# Designing a minibinder against a cyclic nucleotide-binding protein

How does a small protein grip a surface that mixes strand backbone, greasy side chains and acidic groups? Each polar group it buries gives up water and needs a new partner, while each nonpolar patch needs a close fit. Our target, a cyclic nucleotide-binding protein from Actinomycetes, or possibly one domain of it, poses this problem.

Target sequence: MPGQQHRRAGQLPTQPSEVLFILKKGRVRVFRVSADGRALTTAIISPGTIFGEMVLLGQRMYDTYAEALDDTMVCVMSRADVQRFLLADARIAARITAILGRRPADLEQRLSGSVFKTVAQRIATTLTTLTSAQPPAGPLRPVGRHPQIALTHEQLAVLAGTPRETCTKVLRDYADHGLLRLARGRTTVLDPERLRDAAG

Starting binder, 82 residues: DDESERVLLKGKAQIPFFSDGRTQLILKHKSKEYTFDIDSDARLTPSSSAAREAFGSSILIPNLEIRKDKDGTLRFKLVKRR

Backbone model:
């Protein structure tokens, strides 16, 4: 328990927080820390979406972190705040309902992928999803640069639901066919269209 | 509206979600960690020695704003909500 071994405040550490976060500006990286201390990125959150809803809906989150990647503004809402906003504006209620309603469909699609897609297809899907979450082009990311995914093969394997060795073999095969360029801790997508086709 | 406090930090801002349902805000500055427990009323309670020294009491937070200045300093703004 490095760095976090310090005593926790209060004597009620098991009480759920029951708050919801709305990301108004910036980007947020969601990750888990493995037993050996390495960070495994599982998602990049864009503005206009919510996070933390799993705690509010009574589902447990594994030791997960949300980290600000740039200038960030987050609205923190209690359960009472959420109810009040839903009553105040039907457009807000419709938007939140749509966001939450997509969660079951997203889960069903991920389940279908694990059952019906090959490992190679799941890895291609994972890479395509991660490149879609990249920030838009700008001074630090000029237009025309190939998207880069700063995740290890082990992290990609976790997202794709496959052993690391298998993931590495698939990534090498994709690189041999010109879809990717592999480097230590970094994967560059050279041909997004062929990668999307591979995802099926 | 008593919100004008700022903590000028260079570092990272993280929100850990624990398996027992608790949530925190962690502001990391060099080797120091400012930790706040977030309760069900969206109130932050300082829970590390650095956070207690800097803030001393519970803070109600409807909006959490984190900005980086050009020198990399993080600004953490609290706004009391009504």
């Amino acid at each position: 328990m490095p760095g976090q071994q310090h005593r926790r405040a209060g004597q009620l550490p098991t009480q759920p927080s029951e708050v919801l976060f709305i990301l108004k500006k910036g980007r947020v990286r969601v990750f888990r820390v493995s037993a050996d201390g390495r960070a495994l990125t599982t998602a990049i959150i864009s503005p206009g979406t919510i996070f933390g809803e799993m705690v509010l809906l009574g589902q447990r989150m594994y030791d997960t972190y949300a980290e600000a990647l740039d200038d960030t503004m987050v609205c923190v809402m209690s359960r009472a705040d959420v109810q009040r906003f839903l009553l105040a504006d039907a457009r807000i209620a419709a938007r939140i309902t749509a966001i939450l309603g997509r969660r079951p469909a997203d889960l069903e699609q991920r389940l279908s992928g694990s059952v019906f897609k090959t490992v190679a297809q799941r890895i291609a899907t994972t890479l395509t999803t991660l490149t879609s979450a990249q920030p838009p082009a700008g001074p630090l990311r000029p237009v025309g640069r190939h998207p880069q995914i700063a995740l290890t093969h082990e992290q990609l394997a976790v997202l794709a639901g496959t052993p690391r060795e298998t993931c590495t073999k698939v990534l090498r095969d994709y690189a041999d066919h010109g879809l990717l360029r592999l480097a230590r801790g970094r994967t560059t997508v050279l041909d997004p269209e062929r990668l999307r086709d591979a995802a099926g | 509206d008593d919100e004008s406090e700022r903590v000028l930090l260079k570092g990272k801002a993280q929100i850990p979600f624990f398996s027992d349902g608790r949530t925190q805000l962690i502001l990391k500055h060099k080797s120091k960690e400012y930790t706040f427990d977030i309760d069900s009323d969206a109130r932050l309670t300082p829970s590390s020695s650095a956070a207690r020294e800097a803030f001393g009491s519970s803070i109600l937070i409807p909006n959490l704003e984190i900005r980086k200045d050009k020198d990399g300093t993080l600004r953490f703004k609290l706004v009391k909500r009504r």

The binder's second strand pairs with target Thr64, Ala66 and Ala68, and its sixth with target Thr72, Val74 and Val76. We compare each mutant with the incumbent, the best design so far. All structures and outcomes here are computed predictions, untested by experiment.

## 1. Phe18Leu, Ser19Leu and Arg52Pro

How does this mutant stack up against the starting design? It is predicted to fall behind, so we keep the original.

Binder Phe18 and Ser19 only graze the target loop around Met61 and Asp63, and Arg52 has no steady partner. The mutant cannot be placed reliably, so contacts explain little. Proline may disrupt the helix containing position 52.

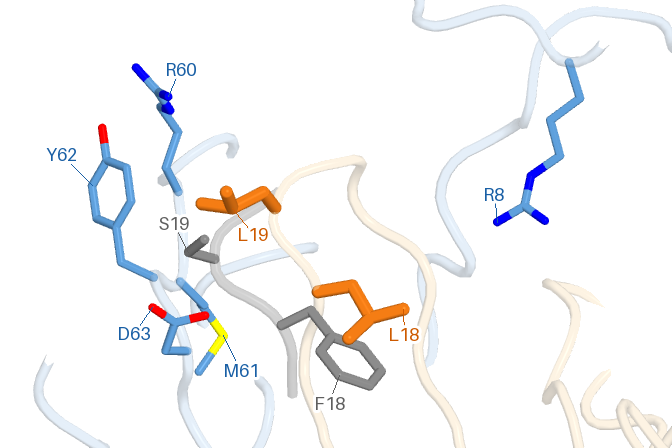
Ser19Leu and Phe18Leu, with old side chains gray, new ones orange, and target Arg8, Arg60, Met61, Tyr62 and Asp63 blue. Each close-up shows one of several predicted models, with close polar atoms joined by dashes; the description keeps to bonds found in a majority of the models.

## 2. Ser19Asp and Leu64Phe

Is binding better after these substitutions? Better, yes, by prediction, and both carry forward.

Where serine merely brushed the target, loop residue Asp19 rests against target Tyr62 and hydrogen-bonds to its backbone. On the sixth strand, Phe64 keeps leucine's backbone bond to target Val74 and adds nonpolar contact with Val74 and Val76. Either gain might outweigh binder Ser40's lost backbone bond to target Ser17.

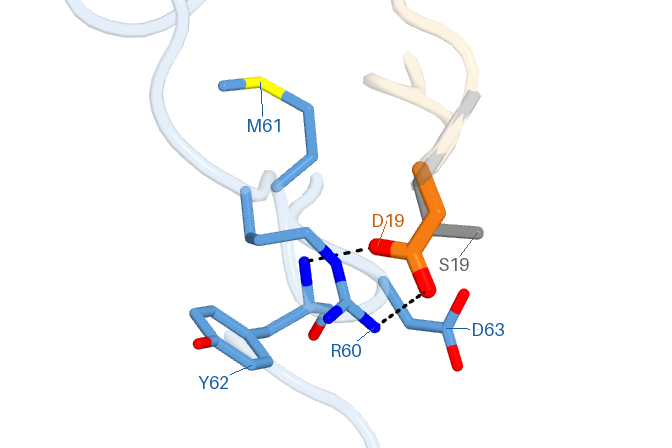
Ser19Asp with target Arg60, Met61, Tyr62 and Asp63.

## 3. Ile66Val and Phe76Leu

How should we rate this pair for binding? Most likely neutral, according to the prediction, so the incumbent stays.

Binder position 66 holds target Thr72 through its backbone, which valine does as readily as isoleucine. Position 76, on the seventh strand, has no steady target contact either way. Binder Thr23 loses contact with target Phe21 at no evident cost.

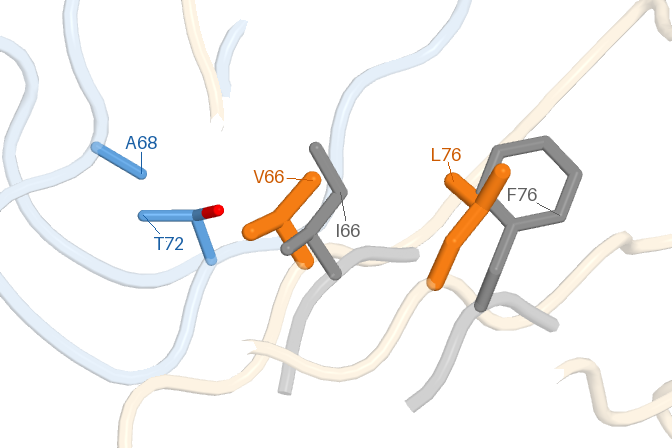
Ile66Val and Phe76Leu with target Ala68 and Thr72.

## 4. Gly21Phe and Phe64Met

What is the net effect of these changes? A large predicted loss in binding, and both are discarded.

In the incumbent, third-strand Gly21 bonds to the backbone of target Ser17, and Phe64 covers target Val74 and Val76. No dependable arrangement emerges for the mutant. A ring may not fit where glycine sits, though losing the ring at 64 could also matter.

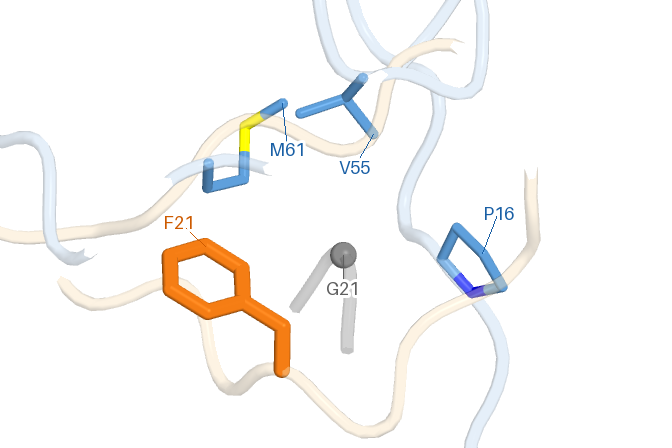
Gly21Phe, laid onto the earlier design's pose, with target Pro16, Val55 and Met61.

## 5. Phe17Gly, Phe18Lys and Asp20Glu

Where does this mutant stand against the incumbent? Far behind in predicted binding, so we move on without it.

Second-strand Phe17 nestles among target Phe21, Phe51, Gly52, Met54 and Thr64, whereas binder Phe18 and Asp20 hardly engage. The mutant's placement is uncertain. Glycine is the likeliest culprit, since it removes the ring and tends to loosen a strand.

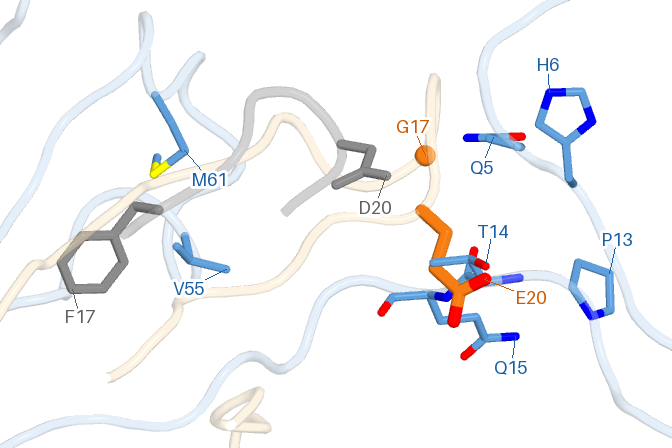
Phe17Gly and Asp20Glu, laid onto the earlier design's pose, with target residues including Gln5, Thr14, Val55 and Met61.

## 6. Ile15Thr and Arg67Thr

Do these threonines improve binding? No, it is predicted to be much worse, and neither is kept.

Binder Ile15 lies against target Phe21 and Phe51, while sixth-strand Arg67 meets target Asp71. We have no trustworthy mutant complex to inspect. Threonine suits strands, but at 15 it would offer the aromatic patch less carbon and a hydroxyl that is costly to bury.

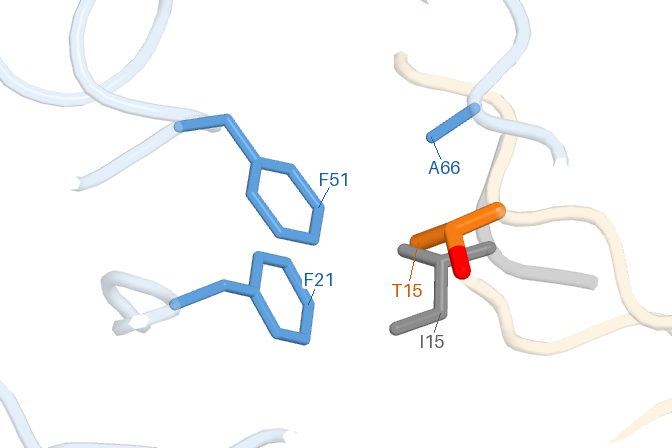
Ile15Thr with target Phe21, Phe51 and Ala66.

## 7. Pro16Lys, Pro62Glu and Ile66Val

How would you rate this combination? Strongly beneficial to modelled binding, and it becomes the incumbent.

Binder Lys16 retains proline's contact with target Tyr65 and adds a salt bridge to Asp63. Glu62 and Val66 preserve the backbone pairing with target Val76 and Thr72. New hydrogen bonds also link binder Asp19 to target Asp63, and binder Ser40 to target Pro16 and Glu18. The salt bridge is an attractive explanation, but removing prolines from both pairing strands may help too.

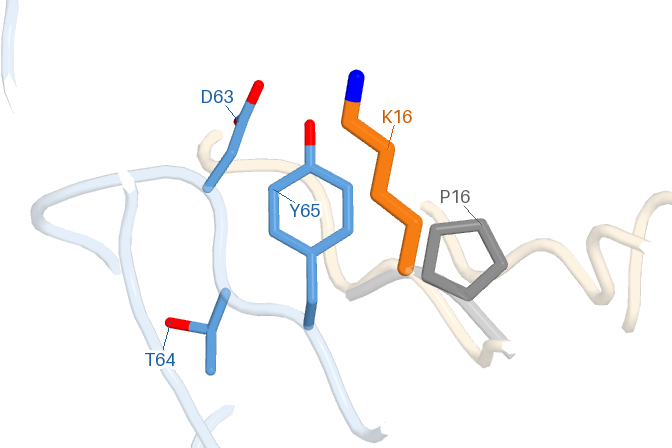
Pro16Lys with target Asp63, Thr64 and Tyr65.

## 8. Phe18Lys, Asn63Tyr and Leu78Ile

What do these substitutions add up to? No appreciable effect on predicted binding, so the incumbent holds.

On the sixth strand, Tyr63 keeps asparagine's contact with target Cys75 and also reaches Met73. Binder position 18 remains peripheral, and 78 has no steady partner. Extra contact need not bring an advantage.

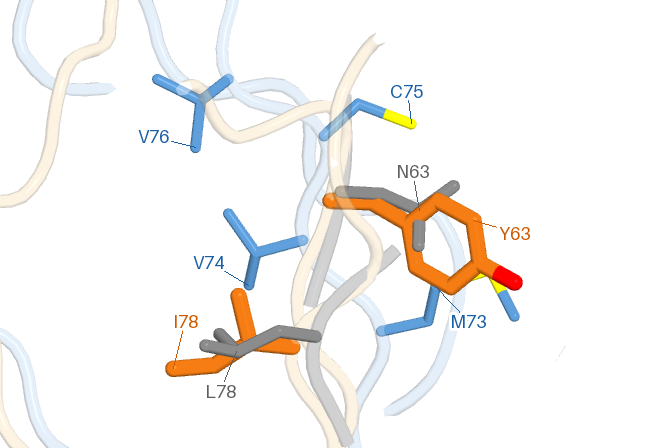
Asn63Tyr and Leu78Ile with target Met73, Val74, Cys75 and Val76.

## 9. Ala13Glu, Asp19Leu and Asp39Ser

How does this mutant compare on binding? It is computed to trail badly, and we drop it.

Binder position 13 loses its backbone bond to target Ala68, perhaps because the new glutamate is repelled by target Glu67. Leu19 touches target Met61 and Tyr62 and removes a close like-charge pairing with Asp63, but loses the hydrogen bond to that residue. Binder position 39 stays marginal, while neighbouring Ser40 loses its bonds to target Pro16 and Glu18.

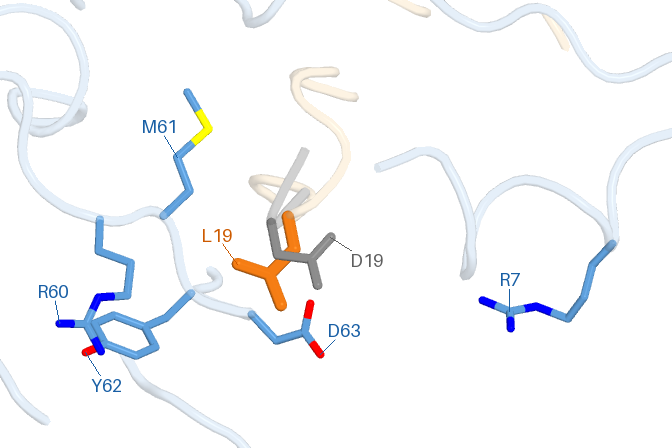
Asp19Leu with target Arg7, Arg60, Met61, Tyr62 and Asp63.

## 10. Glu62Pro and Phe64Leu

Is binding better with these starting residues restored? No, the prediction is worse, so Glu62 and Phe64 remain.

Both positions keep their backbone bonds, but leucine lacks the ring's contacts with target Phe21, Val74 and Val76. Binder Asn63 also leaves target Cys75. This agrees with mutant 2 in suggesting that the ring helps, although proline may share the blame.

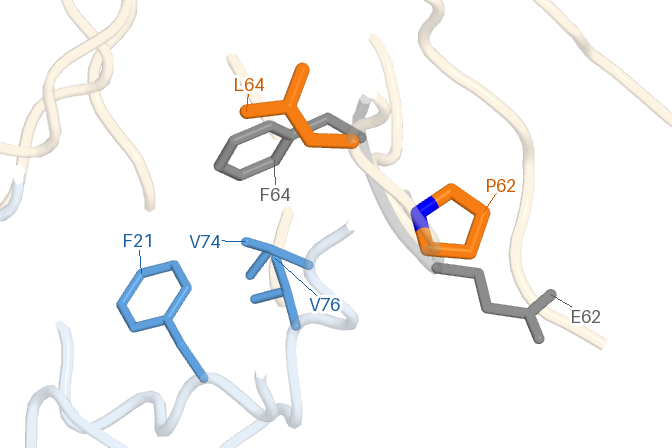
Phe64Leu and Glu62Pro with target Phe21, Val74 and Val76.

## 11. Arg22Tyr and Arg81Lys

What rating does replacing these arginines earn? Most likely harmful to binding, the prediction says, and the arginines stay.

Third-strand Arg22 only skims target Ser17, whereas Tyr22 leans on target Arg7. Binder Lys81 keeps the salt bridge to target Asp81 but loses arginine's hydrogen bond to the Val76 backbone. Elsewhere, binder Lys16 loses its bridge to target Asp63, while binder Asp19 gains one to target Arg60. The exchange apparently does not pay.

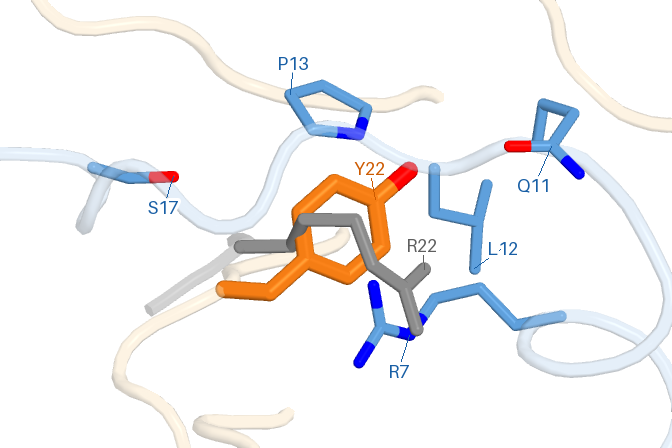
Arg22Tyr with target Arg7, Gln11, Leu12, Pro13 and Ser17.

## 12. Gln14Lys, Ile38Gln and Lys68Tyr

What is the balance for this mutant? A heavy loss in predicted binding, leaving the incumbent in place.

You might expect Lys14 to bridge to target Glu67, yet it merely touches it, losing glutamine's hydrogen bond. Fourth-strand Gln38 gives up isoleucine's close fit against target Phe21 and its bond to Ser17. Tyr68 trades a bond to target Asp71 for contact with Ala68, Leu69 and Asp70. Binder Lys12, Ala13 and Ser40 also lose polar interactions, so the damage looks distributed.

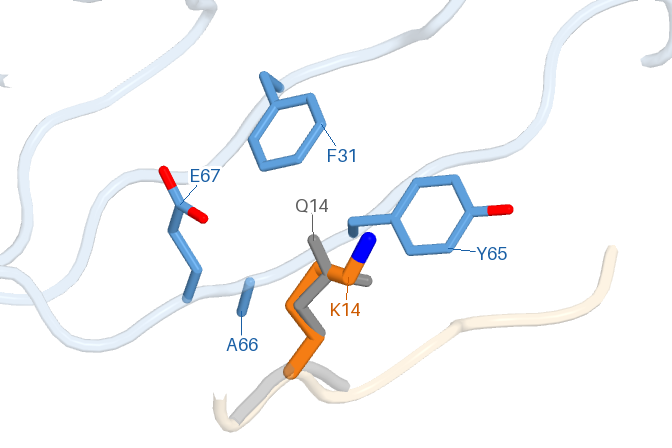
Gln14Lys with target Phe31, Tyr65, Ala66 and Glu67.

## 13. Phe18Lys, Asn63Tyr and Phe76Leu

How does this combination measure up to the incumbent? It comes out ahead in predicted binding, and all three substitutions carry forward.

Binder Tyr63 again spans target Met73 and Cys75, Lys18 only grazes target Asp63, and Leu76 has no steady partner. Binder Lys12 even loses its salt bridge to target Glu67. Each substitution has appeared in a neutral mutant, 3 or 8, and the contacts do not explain why this grouping does better.

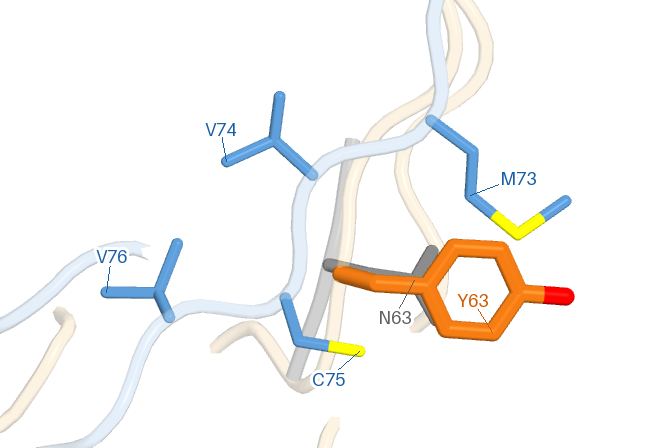
Asn63Tyr with target Met73, Val74, Cys75 and Val76.

## 14. Asp20Ser and Arg75Tyr

Does this pair make binding better? No, it is modelled as worse, and we keep neither.

Binder position 20 loses its faint contact with target Thr14 and Arg60, and 75 has no steady contact before or after. The cost may be indirect: despite gains elsewhere, including the restored Lys12 salt bridge, binder Ala13 loses its backbone bond to target Ala68, and binder Arg67 leaves target Asp71.

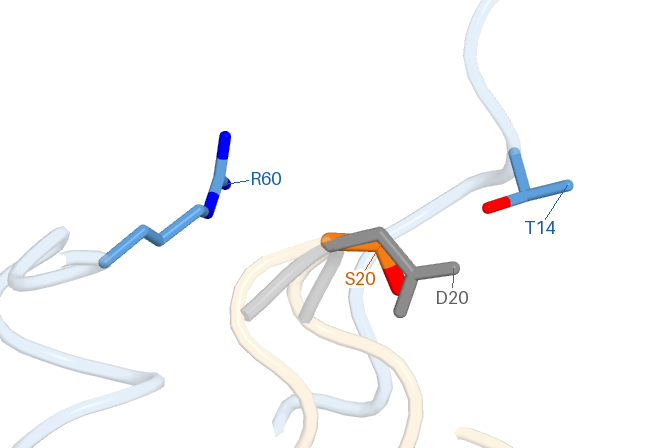
Asp20Ser with target Thr14 and Arg60.

## 15. Ile38Lys, Ser40Gly and Ala42Met

How do we rate these neighbouring substitutions? Very harmful to predicted binding, so they are set aside.

Binder Lys38 touches target Val19 instead of Phe21 and Ser17. Gly40 loses serine's hydrogen bonds to target Pro16, Glu18 and Arg79. Met42 leaves target Val76 for Val19 and Met77, retaining Ser78. The binder shifts, and its Gly21 and Thr23 release target Ser17, suggesting that this segment helps seat the whole interface.

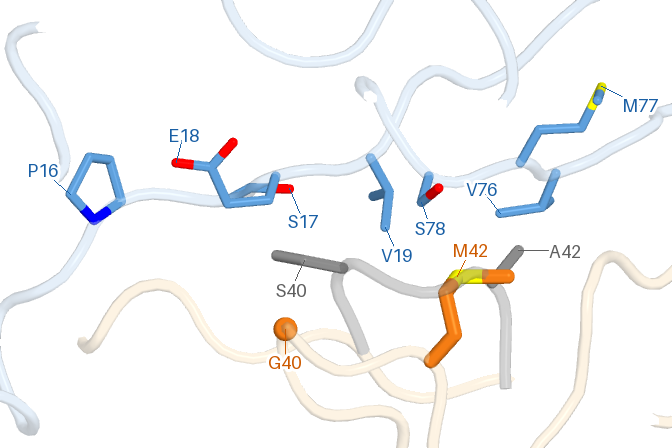
Ser40Gly and Ala42Met with target Pro16 through Val19 and Val76 through Ser78.

## 16. Lys12Ala, Phe17Val and Asp41Asn

What is the net effect here? A loss in predicted binding, and the incumbent stands.

Binder Val17 keeps the backbone bond to target Thr64 but loses the ring's contacts with Phe21, Phe51, Gly52, Met54, Val55 and Thr64. Binder Lys12 and Asp41 have only glancing contacts to lose, so the missing ring is the likeliest cause, as in mutant 5.

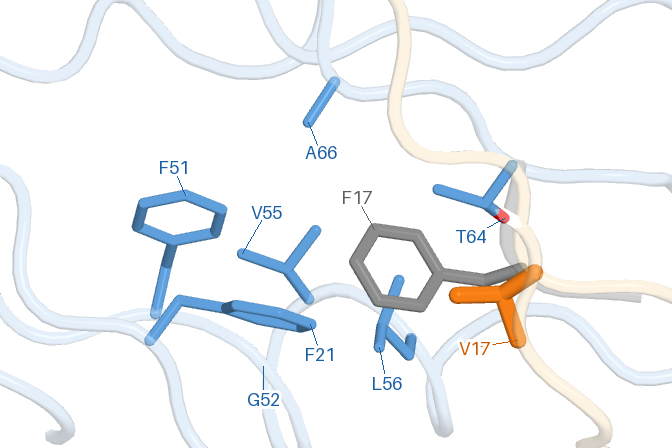
Phe17Val with target Phe21, Phe51, Gly52, Val55, Leu56, Thr64 and Ala66.

## What does this target want from a binder?

The best design overall is mutant 13, predicted to bind far better than the start. It carries Pro16Lys, Phe18Lys, Ser19Asp, Pro62Glu, Asn63Tyr, Leu64Phe, Ile66Val and Phe76Leu.

Final sequence: DDESERVLLKGKAQIKFKDDGRTQLILKHKSKEYTFDIDSDARLTPSSSAAREAFGSSILIEYFEVRKDKDGTLRLKLVKRR

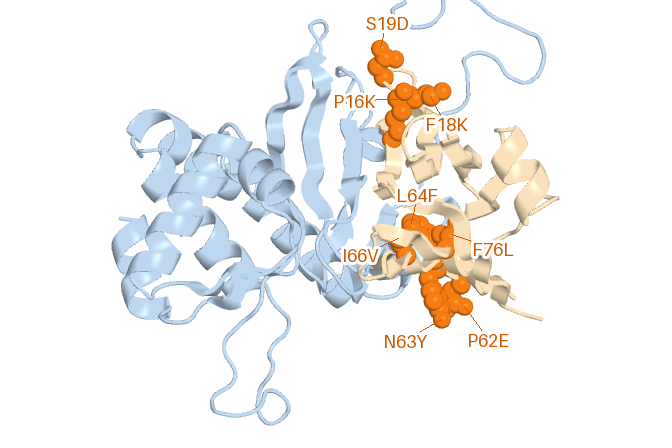
The final complex, with the target pale blue, the binder pale orange and side chains that differ from the start as orange spheres.

Because substitutions always come in groups here, preferences at single positions are inferences. The predictions favor backbone pairing through binder positions 13, 15 and 17 on one strand and 62, 64 and 66 on another. They favor nonpolar side chains alongside it: Ile15, Phe17 and Ile38 around target Phe21, and Phe64 over target Val74 and Val76. Binder position 66 appears to accept valine or isoleucine.

Among polar contacts, they favor binder Lys16 and Asp19 beside target Tyr62 and Asp63, binder Ser40 against the backbone of target Pro16 and Glu18, and binder Arg81 facing target Asp81. They also favor keeping binder positions 13, 21 and 42 small, and avoiding prolines in the pairing strands, smaller side chains at 17, and polar or charged ones at 15 and 38.